The target is a DUF5082 domain-containing protein from Rummeliibacillus: MSLAYYYALLREKQEQLRRLQACSNQLHLHQQEFIEYESNITQPTLSSKTWQGVLATKFDQTRHEQMLTKYRELDGQQFNSVYTVIAEKMSSLQSEISAIKEIIRSLEAARAAERAKSK

Our starting design is a 72-residue minibinder: NLIEAFKKIEETLAQLYEAAKSDPKLKKIIIKLIDAMIDILDVVDEDDDDKKEKEELKSQLKKLKKKFENSS

Co-folded model of the target and the binder:
């Protein structure tokens, strides 16, 4: 396979890694926003005077507890799984890039040796 | 398995819909999360066997996003 093929493949893999890093940074940014919002869910939001005469029904209390359970499952478990997989994919891309660079170096050395023989 | 990890997140976000639909700020955060997930799926190469599952997941994410956007 030609040097031109491997240079094009290298460029493609480097761009893929750059785009994955950018997208992962955006996910992390929005997850931080999600984490910071959790405090608004865990604290009472009702006005003390207007709502003191209004008791939350058992149904409303159950709905709040279910929401907090799902919120924390997302934050503490599911997003951590995603970042682990993304890190593995980025590491795999970095390894592919290194391997392609070695192939290019080998092919360039072979081309230089062929040119030296014809002189 | 990125597709499996994102499927679990999509399911959990769908279960949050009834509680979140009355909270405009939380809705916006969830929509941003869904958009970021779709963007990652567009960047990551998939095996030929996973391509169908990836497109099904993207469709599910887009449907969920519209559900949050259309809630009042």
């Amino acid at each position: 396979m030609s040097l031109a093929y491997y240079y094009a493949l290298l460029r493609e893999k480097q761009e893929q890694l750059r785009r994955l890093q950018a997208c992962s940074n955006q996910l992390h940014l929005h997850q931080q926003e999600f984490i910071e919002y959790e405090s608004n869910i865990t604290q009472p939001t009702l006005s003390s005077k207007t709502w003191q005469g209004v008791l939350a029904t058992k149904f409303d209390q159950t709905r709040h507890e279910q929401m907090l359970t799902k919120y924390r499952e997302l934050d503490g478990q599911q997003f951590n799984s995603v970042y682990t997989v993304i890190a593995e994919k980025m590491s795999s891309l970095q390894s592919e890039i290194s391997a392609i660079k070695e192939i290019i170096r080998s092919l360039e050395a072979a081309r230089a040796a062929e040119r030296a023989k014809s002189k | 398995n990125l597709i499996e990890a994102f499927k679990k997140i999509e399911e959990t976000l769908a279960q949050l819909y009834e509680a979140a639909k009355s909270d405009p700020k939380l809705k916006k955060i969830i929509i941003k999360l869904i958009d970021a997930m779709i963007d990652i799926l567009d960047v990551v190469d998939e095996d030929d066997d996973d391509k169908k599952e990836k497109e099904e997941l993207k469709s599910q994410l887009k449907k969920l996003k519209k559900k949050f956007e259309n809630s009042s």

The site runs along the target's helices. The binder's first helix lies against target K70, L74, Q78 and V82, while its second follows target L20, C23, L27, H30, F34 and Y37. All the structures and binding outcomes we will discuss are computed, not measured. Each variant is made from the best design so far, which we call the template, and is compared with it.

## Variant 1: L2S, L26S, A36F

We begin with L2S, L26S and A36F together, and predicted affinity falls sharply. In the template, binder L2 rests against target V85 and K89, binder L26 against target F34 and Y37, and binder A36 against target L27. The variant cannot be placed reliably on the target, so we have no new contacts to inspect. The serines remove hydrophobic surface and the phenylalanine adds bulk, and either could be responsible.

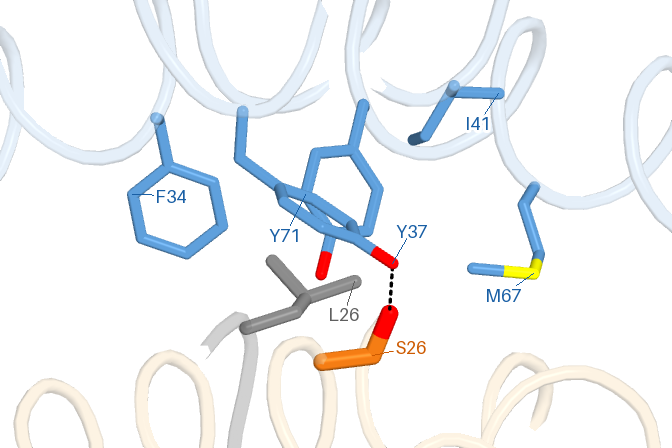
The L26S edit, with the old side chain in gray, the new one in orange, and target F34, Y37, I41, M67 and Y71 in blue. Dashes in these pictures mark polar contacts in a single prediction; the text goes by what most predictions agree on, which may be fewer bonds.

## Variant 2: L26A

L26A alone is predicted to bind far worse. Again no reliable complex emerges, but now a single edit is responsible. Alanine is presumably too short to reach from the start of the binder's second helix to the rings of target F34 and Y37.

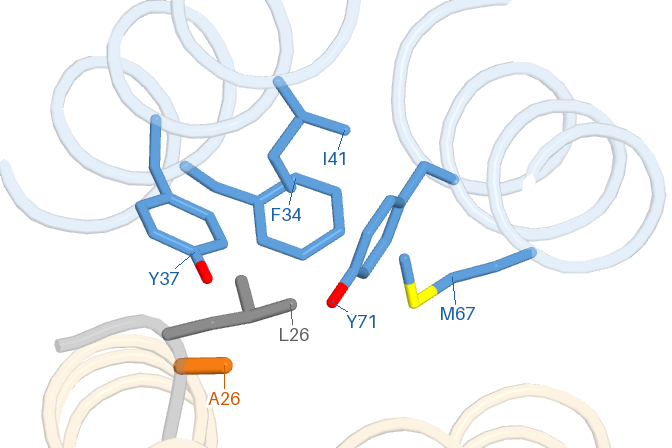
L26A beside target F34, Y37, I41, M67 and Y71.

## Variant 3: D23H, A36T

The pair D23H and A36T is strongly favored by the calculation and gives us a new template. In the binder's loop, histidine lies against target Y37 and hydrogen-bonds to it, as aspartate did. In the second helix, threonine keeps alanine's contact with target L27 and also reaches target Q26. A slightly larger side chain may fill this spot better, but we cannot divide the credit between the edits.

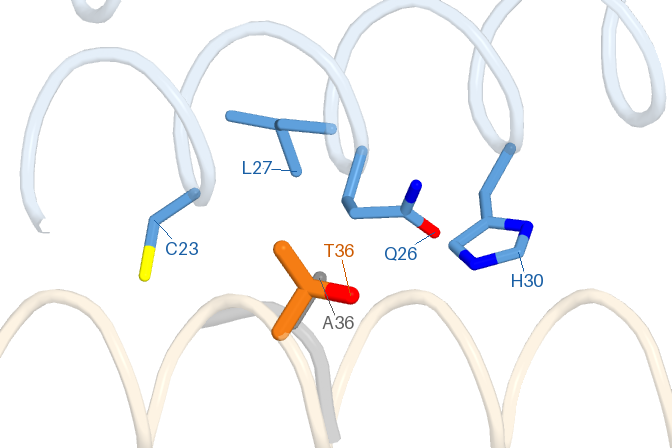
A36T among target C23, Q26, L27 and H30.

## Variant 4: K8R, D45M

With K8R and D45M, predicted affinity hardly moves, so the template stands. Arginine meets target Q78 just as lysine did. Binder D45, in a loop, had a salt bridge to target K13 and a hydrogen bond to target Q16, whereas methionine finds no lasting partner. Those polar links seem to contribute little, perhaps because water competes for them.

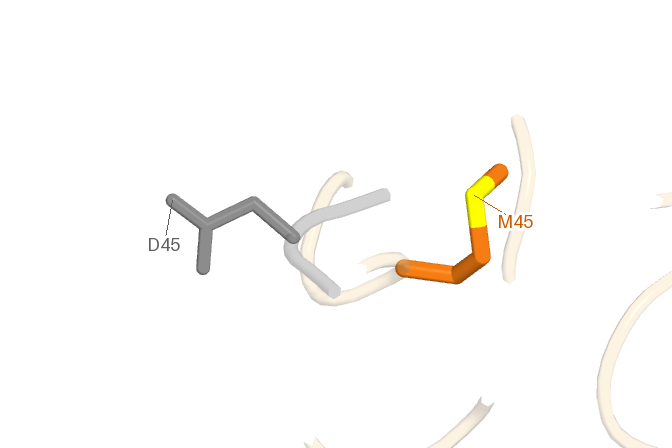
D45M, with the old binder overlaid on the new pose and no target residue near enough to draw.

## Variant 5: L26A

Made on the current template, L26A is expected to reduce affinity greatly. This time we can see what goes missing. Leucine sits among target F34, Y37 and Y71, while alanine holds on to none of them, and binder H23 also stops resting against target Y37. The leucine appears to anchor this end of the binder in an aromatic cluster.

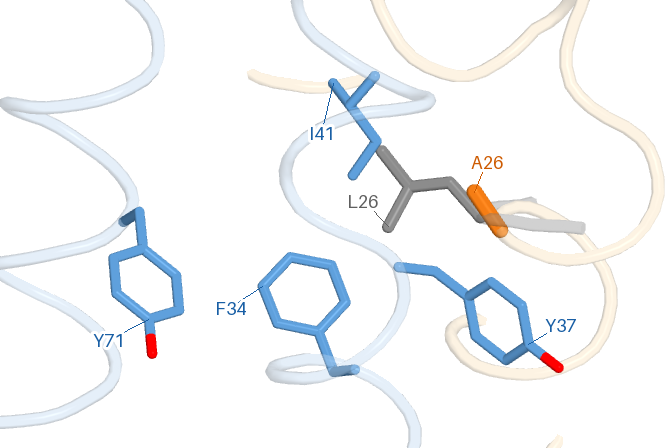
L26A facing target F34, Y37, I41 and Y71.

## Variant 6: K32R

K32R is predicted to bind about as well as the template, and we leave it behind. Arginine keeps lysine's contact with target H30 and adds a salt bridge to target E33, while binder L13 picks up target L74. An added charge pair need not help, possibly because both partners must shed water to form it.

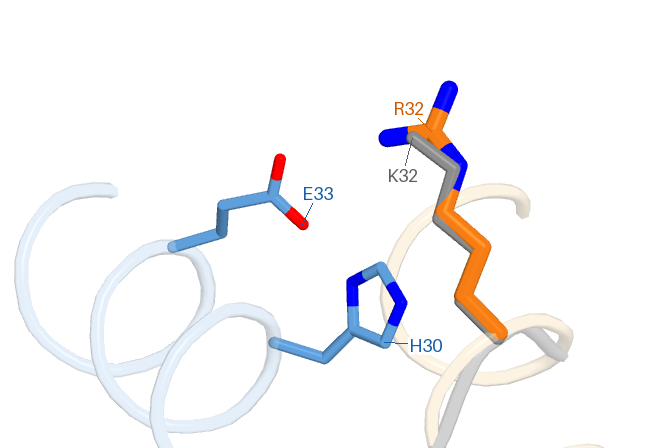
K32R with target H30 and E33.

## Variant 7: K8H, I9L

The calculation is essentially indifferent to K8H with I9L, and neither is kept. Histidine only grazes target Q78, where lysine lay. Leucine also lets go of that glutamine but retains target L74 and F79, and binder L13 gains target L74. Preserving the hydrophobic contacts may be enough in this part of the first helix.

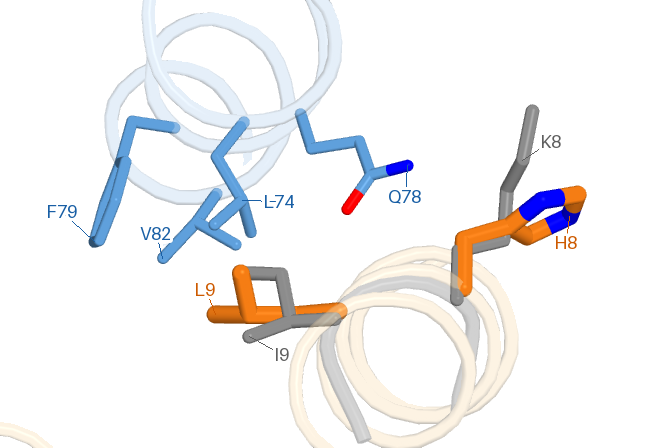
I9L and K8H against target L74, Q78, F79 and V82.

## Variant 8: H23Q, F68Y

Predicted affinity falls with H23Q and F68Y. Glutamine preserves histidine's contact and hydrogen bond with target Y37. Binder position 68, in the third helix, has no lasting contact with the target as either residue, and binder L13 gains target L74. The contacts do not explain this loss.

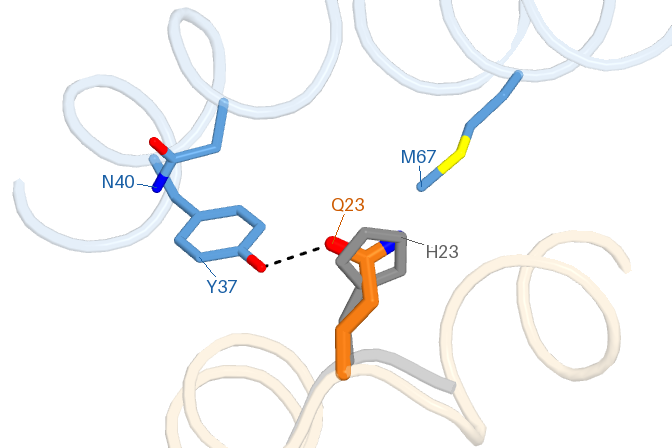
H23Q near target Y37, N40 and M67.

## Variant 9: L16V, A20V, I30L

Combining L16V, A20V and I30L is strongly disfavored by the calculation. Binder L16 spanned target F34 and K70, but valine reaches only the lysine. Binder position 20 trades a faint contact with target M67 for one with target Y71, and binder L30 settles more firmly on target F34. Meanwhile, binder Q15, H23 and L33 lose their packing against target K70, Y37 and F34, respectively. Together, the edits seem to unsettle the fit around the aromatic cluster.

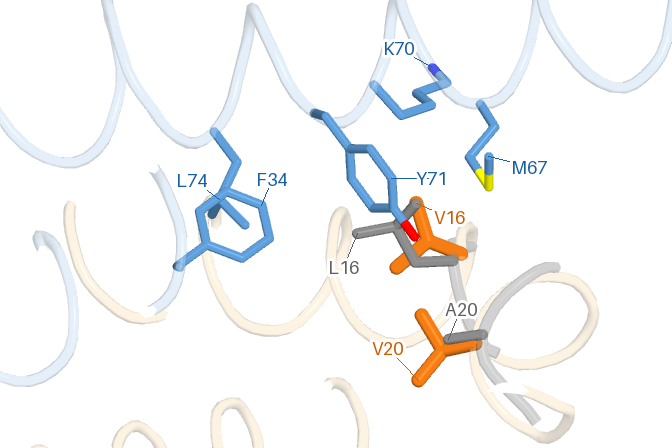
L16V and A20V with target F34, M67, K70, Y71 and L74.

## Variant 10: L33I

L33I is expected to enhance affinity, and it joins the template. Both side chains touch target H30, F34 and F79, and binder I40 actually loses target L27, so the contacts offer no clear reason. Isoleucine branches closer to the backbone, and that shape may suit these rings better.

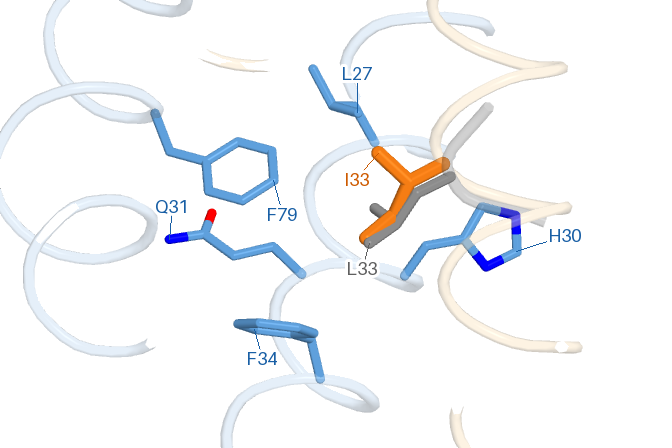
L33I amid target L27, H30, Q31, F34 and F79.

## Variant 11: T36Y, D39V

The variant carrying T36Y and D39V is predicted to bind worse. Tyrosine keeps threonine's contacts with target C23, Q26 and L27 and adds target H30, while valine presses on target C23, which aspartate only brushed. Binder I30, I33 and I40 gain hydrophobic contacts too, although binder K32 loses a salt bridge it had formed with target E33. The extra contact evidently does not pay, perhaps because the ring is too bulky or the lost charge mattered.

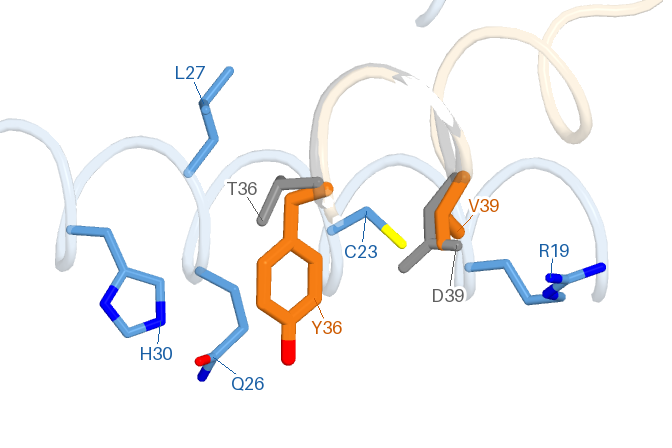
T36Y and D39V along target R19, C23, Q26, L27 and H30.

## Variant 12: I9W, D45L

I9W with D45L is expected to reduce affinity. Tryptophan keeps isoleucine's partners and stretches to target L27, while leucine gives up the salt bridge to target K13. Binder A5, I33 and T36 lose target V82, F34 and Q26, respectively, though the threonine gains a hydrogen bond to target H30. Since replacing binder D45 was tolerated earlier, crowding by tryptophan is the likelier explanation.

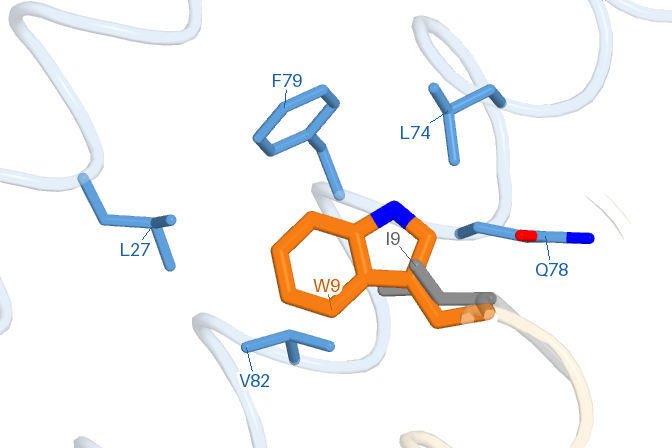
I9W among target L27, L74, Q78, F79 and V82.

## Variant 13: A19S, A20I, V43I

Predicted affinity rises with A19S, A20I and V43I, and all three enter the template. Serine keeps alanine's contact with target M67 and adds a hydrogen bond to target Y71, a residue that binder L16, S19 and I20 now all lean against. At the other end, binder I43 retains valine's contacts with target Q16, R19 and L20 and extends to target C23. Binder I30 takes over from binder L16 on target F34, and hydrogen bonds from binder Q15 and H23 disappear. A snugger fit at either end could explain the gain.

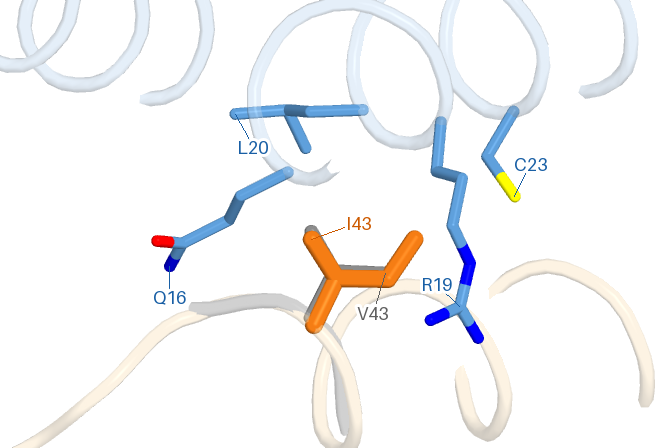
V43I beside target Q16, R19, L20 and C23.

## Variant 14: Q15M

Q15M leaves predicted affinity about where it was and is not adopted. Methionine lies along target K70 as glutamine did, suggesting that this first-helix position does not need an amide.

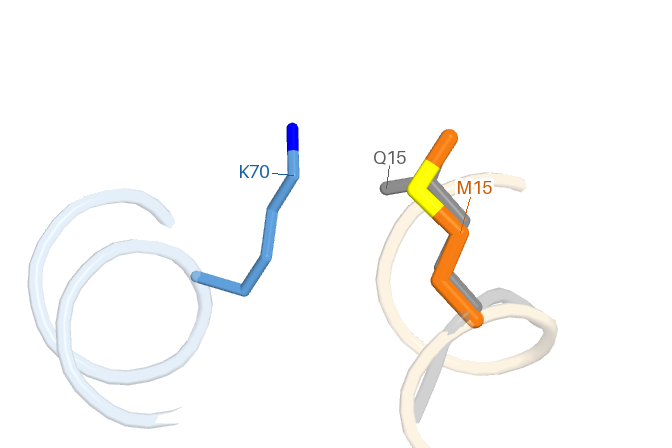
Q15M next to target K70.

## Variant 15: E46H

E46H is neither favored nor disfavored by the calculation, so we keep the template. Neither side chain engages the target consistently from this loop, which probably explains why removing the charge matters so little.

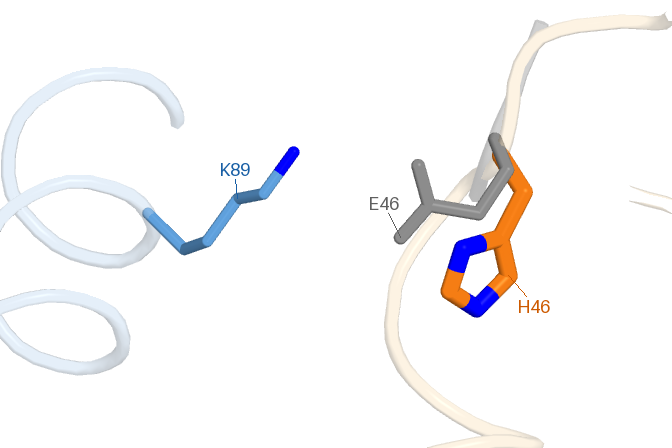
E46H, shown with target K89.

## Variant 16: A5K, L26I, D45P

Together, A5K, L26I and D45P are disfavored by the calculation. Lysine meets target S81 and V85 in place of target V82, and proline, like aspartate, only skims target Q16. Isoleucine keeps target Y37 and I41 but misses target F34, while binder L16 and S19 both lose target Y71. A loosened aromatic cluster is a plausible cause, though no edit is isolated here.

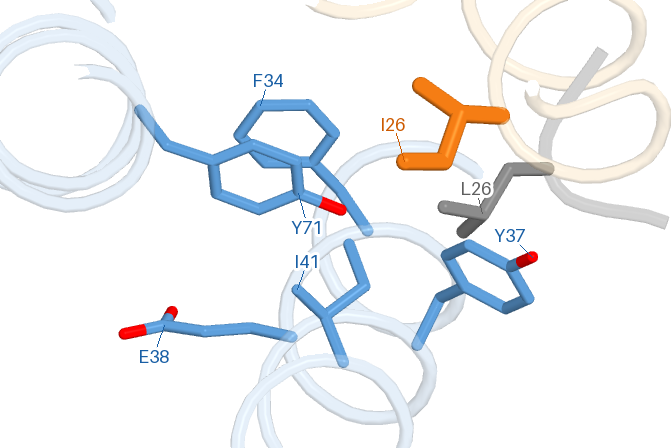
L26I facing target F34, Y37, E38, I41 and Y71.

## Variant 17: I40V, I43L

With I40V and I43L, the design is predicted to bind worse. Valine keeps target C23 and adds target I86. Leucine retains target R19 and L20 and the backbone hydrogen bond to target Q16, but no longer nestles against target Q16 or C23. Binder S19 also loses its packing against target Y71. These are conservative edits, so the end of the second helix seems sensitive to side-chain shape.

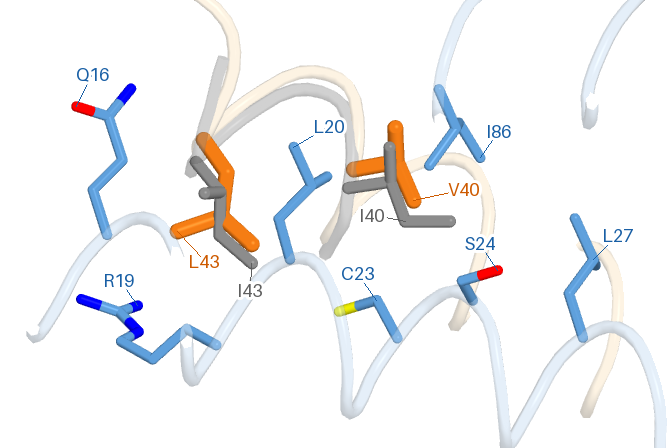
I43L and I40V with target Q16, R19, L20, C23 and I86.

## Variant 18: K7Q, H23N

K7Q and H23N make little difference to predicted affinity and are set aside. Binder position 7 stays out of the interface, and asparagine touches target I41 as histidine does. On this template, the loop apparently does not require a ring.

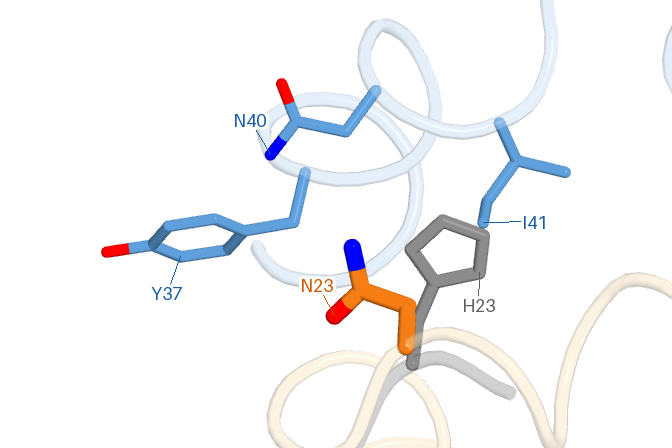
H23N near target Y37, N40 and I41.

## Variant 19: L13M, L26P, I29H

For L13M, L26P and I29H, predicted affinity falls. Methionine, like leucine, only grazes target L74. Proline keeps target F34, Y37 and I41, but it may distort the helix. Histidine retains target E33 and F34 and trades target Y37 for a hydrogen bond to target H30. Despite new hydrophobic contacts elsewhere, binder S19 loses target Y71 and binder T36 loses target Q26, which suggests a shifted fit.

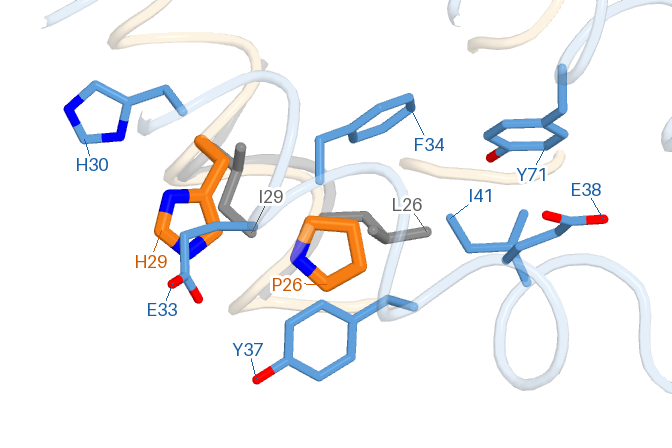
I29H and L26P among target H30, E33, F34, Y37, I41 and Y71.

## What this target wants

The best design is variant 13, which carries A19S, A20I, D23H, L33I, A36T and V43I. Its interface is modelled with confidence, and it is predicted to bind far better than the starting design.

Its sequence is: NLIEAFKKIEETLAQLYESIKSHPKLKKIIIKIIDTMIDILDIVDEDDDDKKEKEELKSQLKKLKKKFENSS

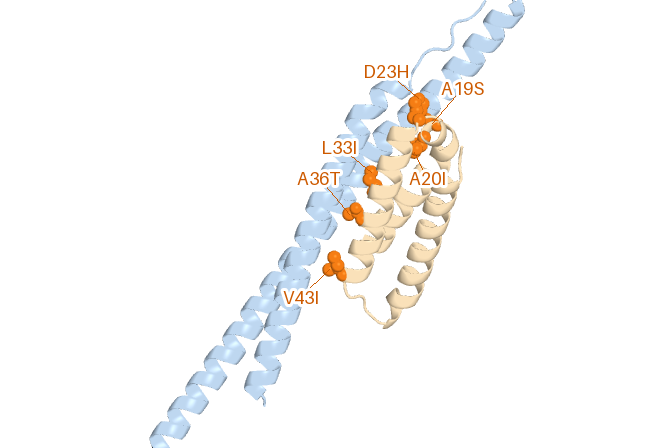
The whole final complex, with the target in pale blue, the binder in pale orange and the side chains that differ from the start as orange spheres.

Above all, the predictions favor aliphatic side chains fitted around target F34, Y37 and Y71. Binder L26 is the clearest case, since every variant that replaces it is predicted to bind worse. Binder L16, I20, I29 and I30 complete that patch, and binder S19 offers a small hydroxyl group to target Y71.

Along the rest of the binder, the predictions favor isoleucine at 33 against target H30, F34 and F79, a compact threonine at 36, and isoleucines at 40 and 43 near target C23. Binder position 9 accepts isoleucine or leucine against target L74 and F79. Several of these preferences come from combined edits and remain tentative.

The predictions argue against shortening binder L26 and, less directly, against shortening binder L16 or placing large rings at binder positions 9 and 36. Adding or removing peripheral salt bridges appears to matter little, so predicted affinity for this target seems to depend mainly on the size and shape of hydrophobic side chains.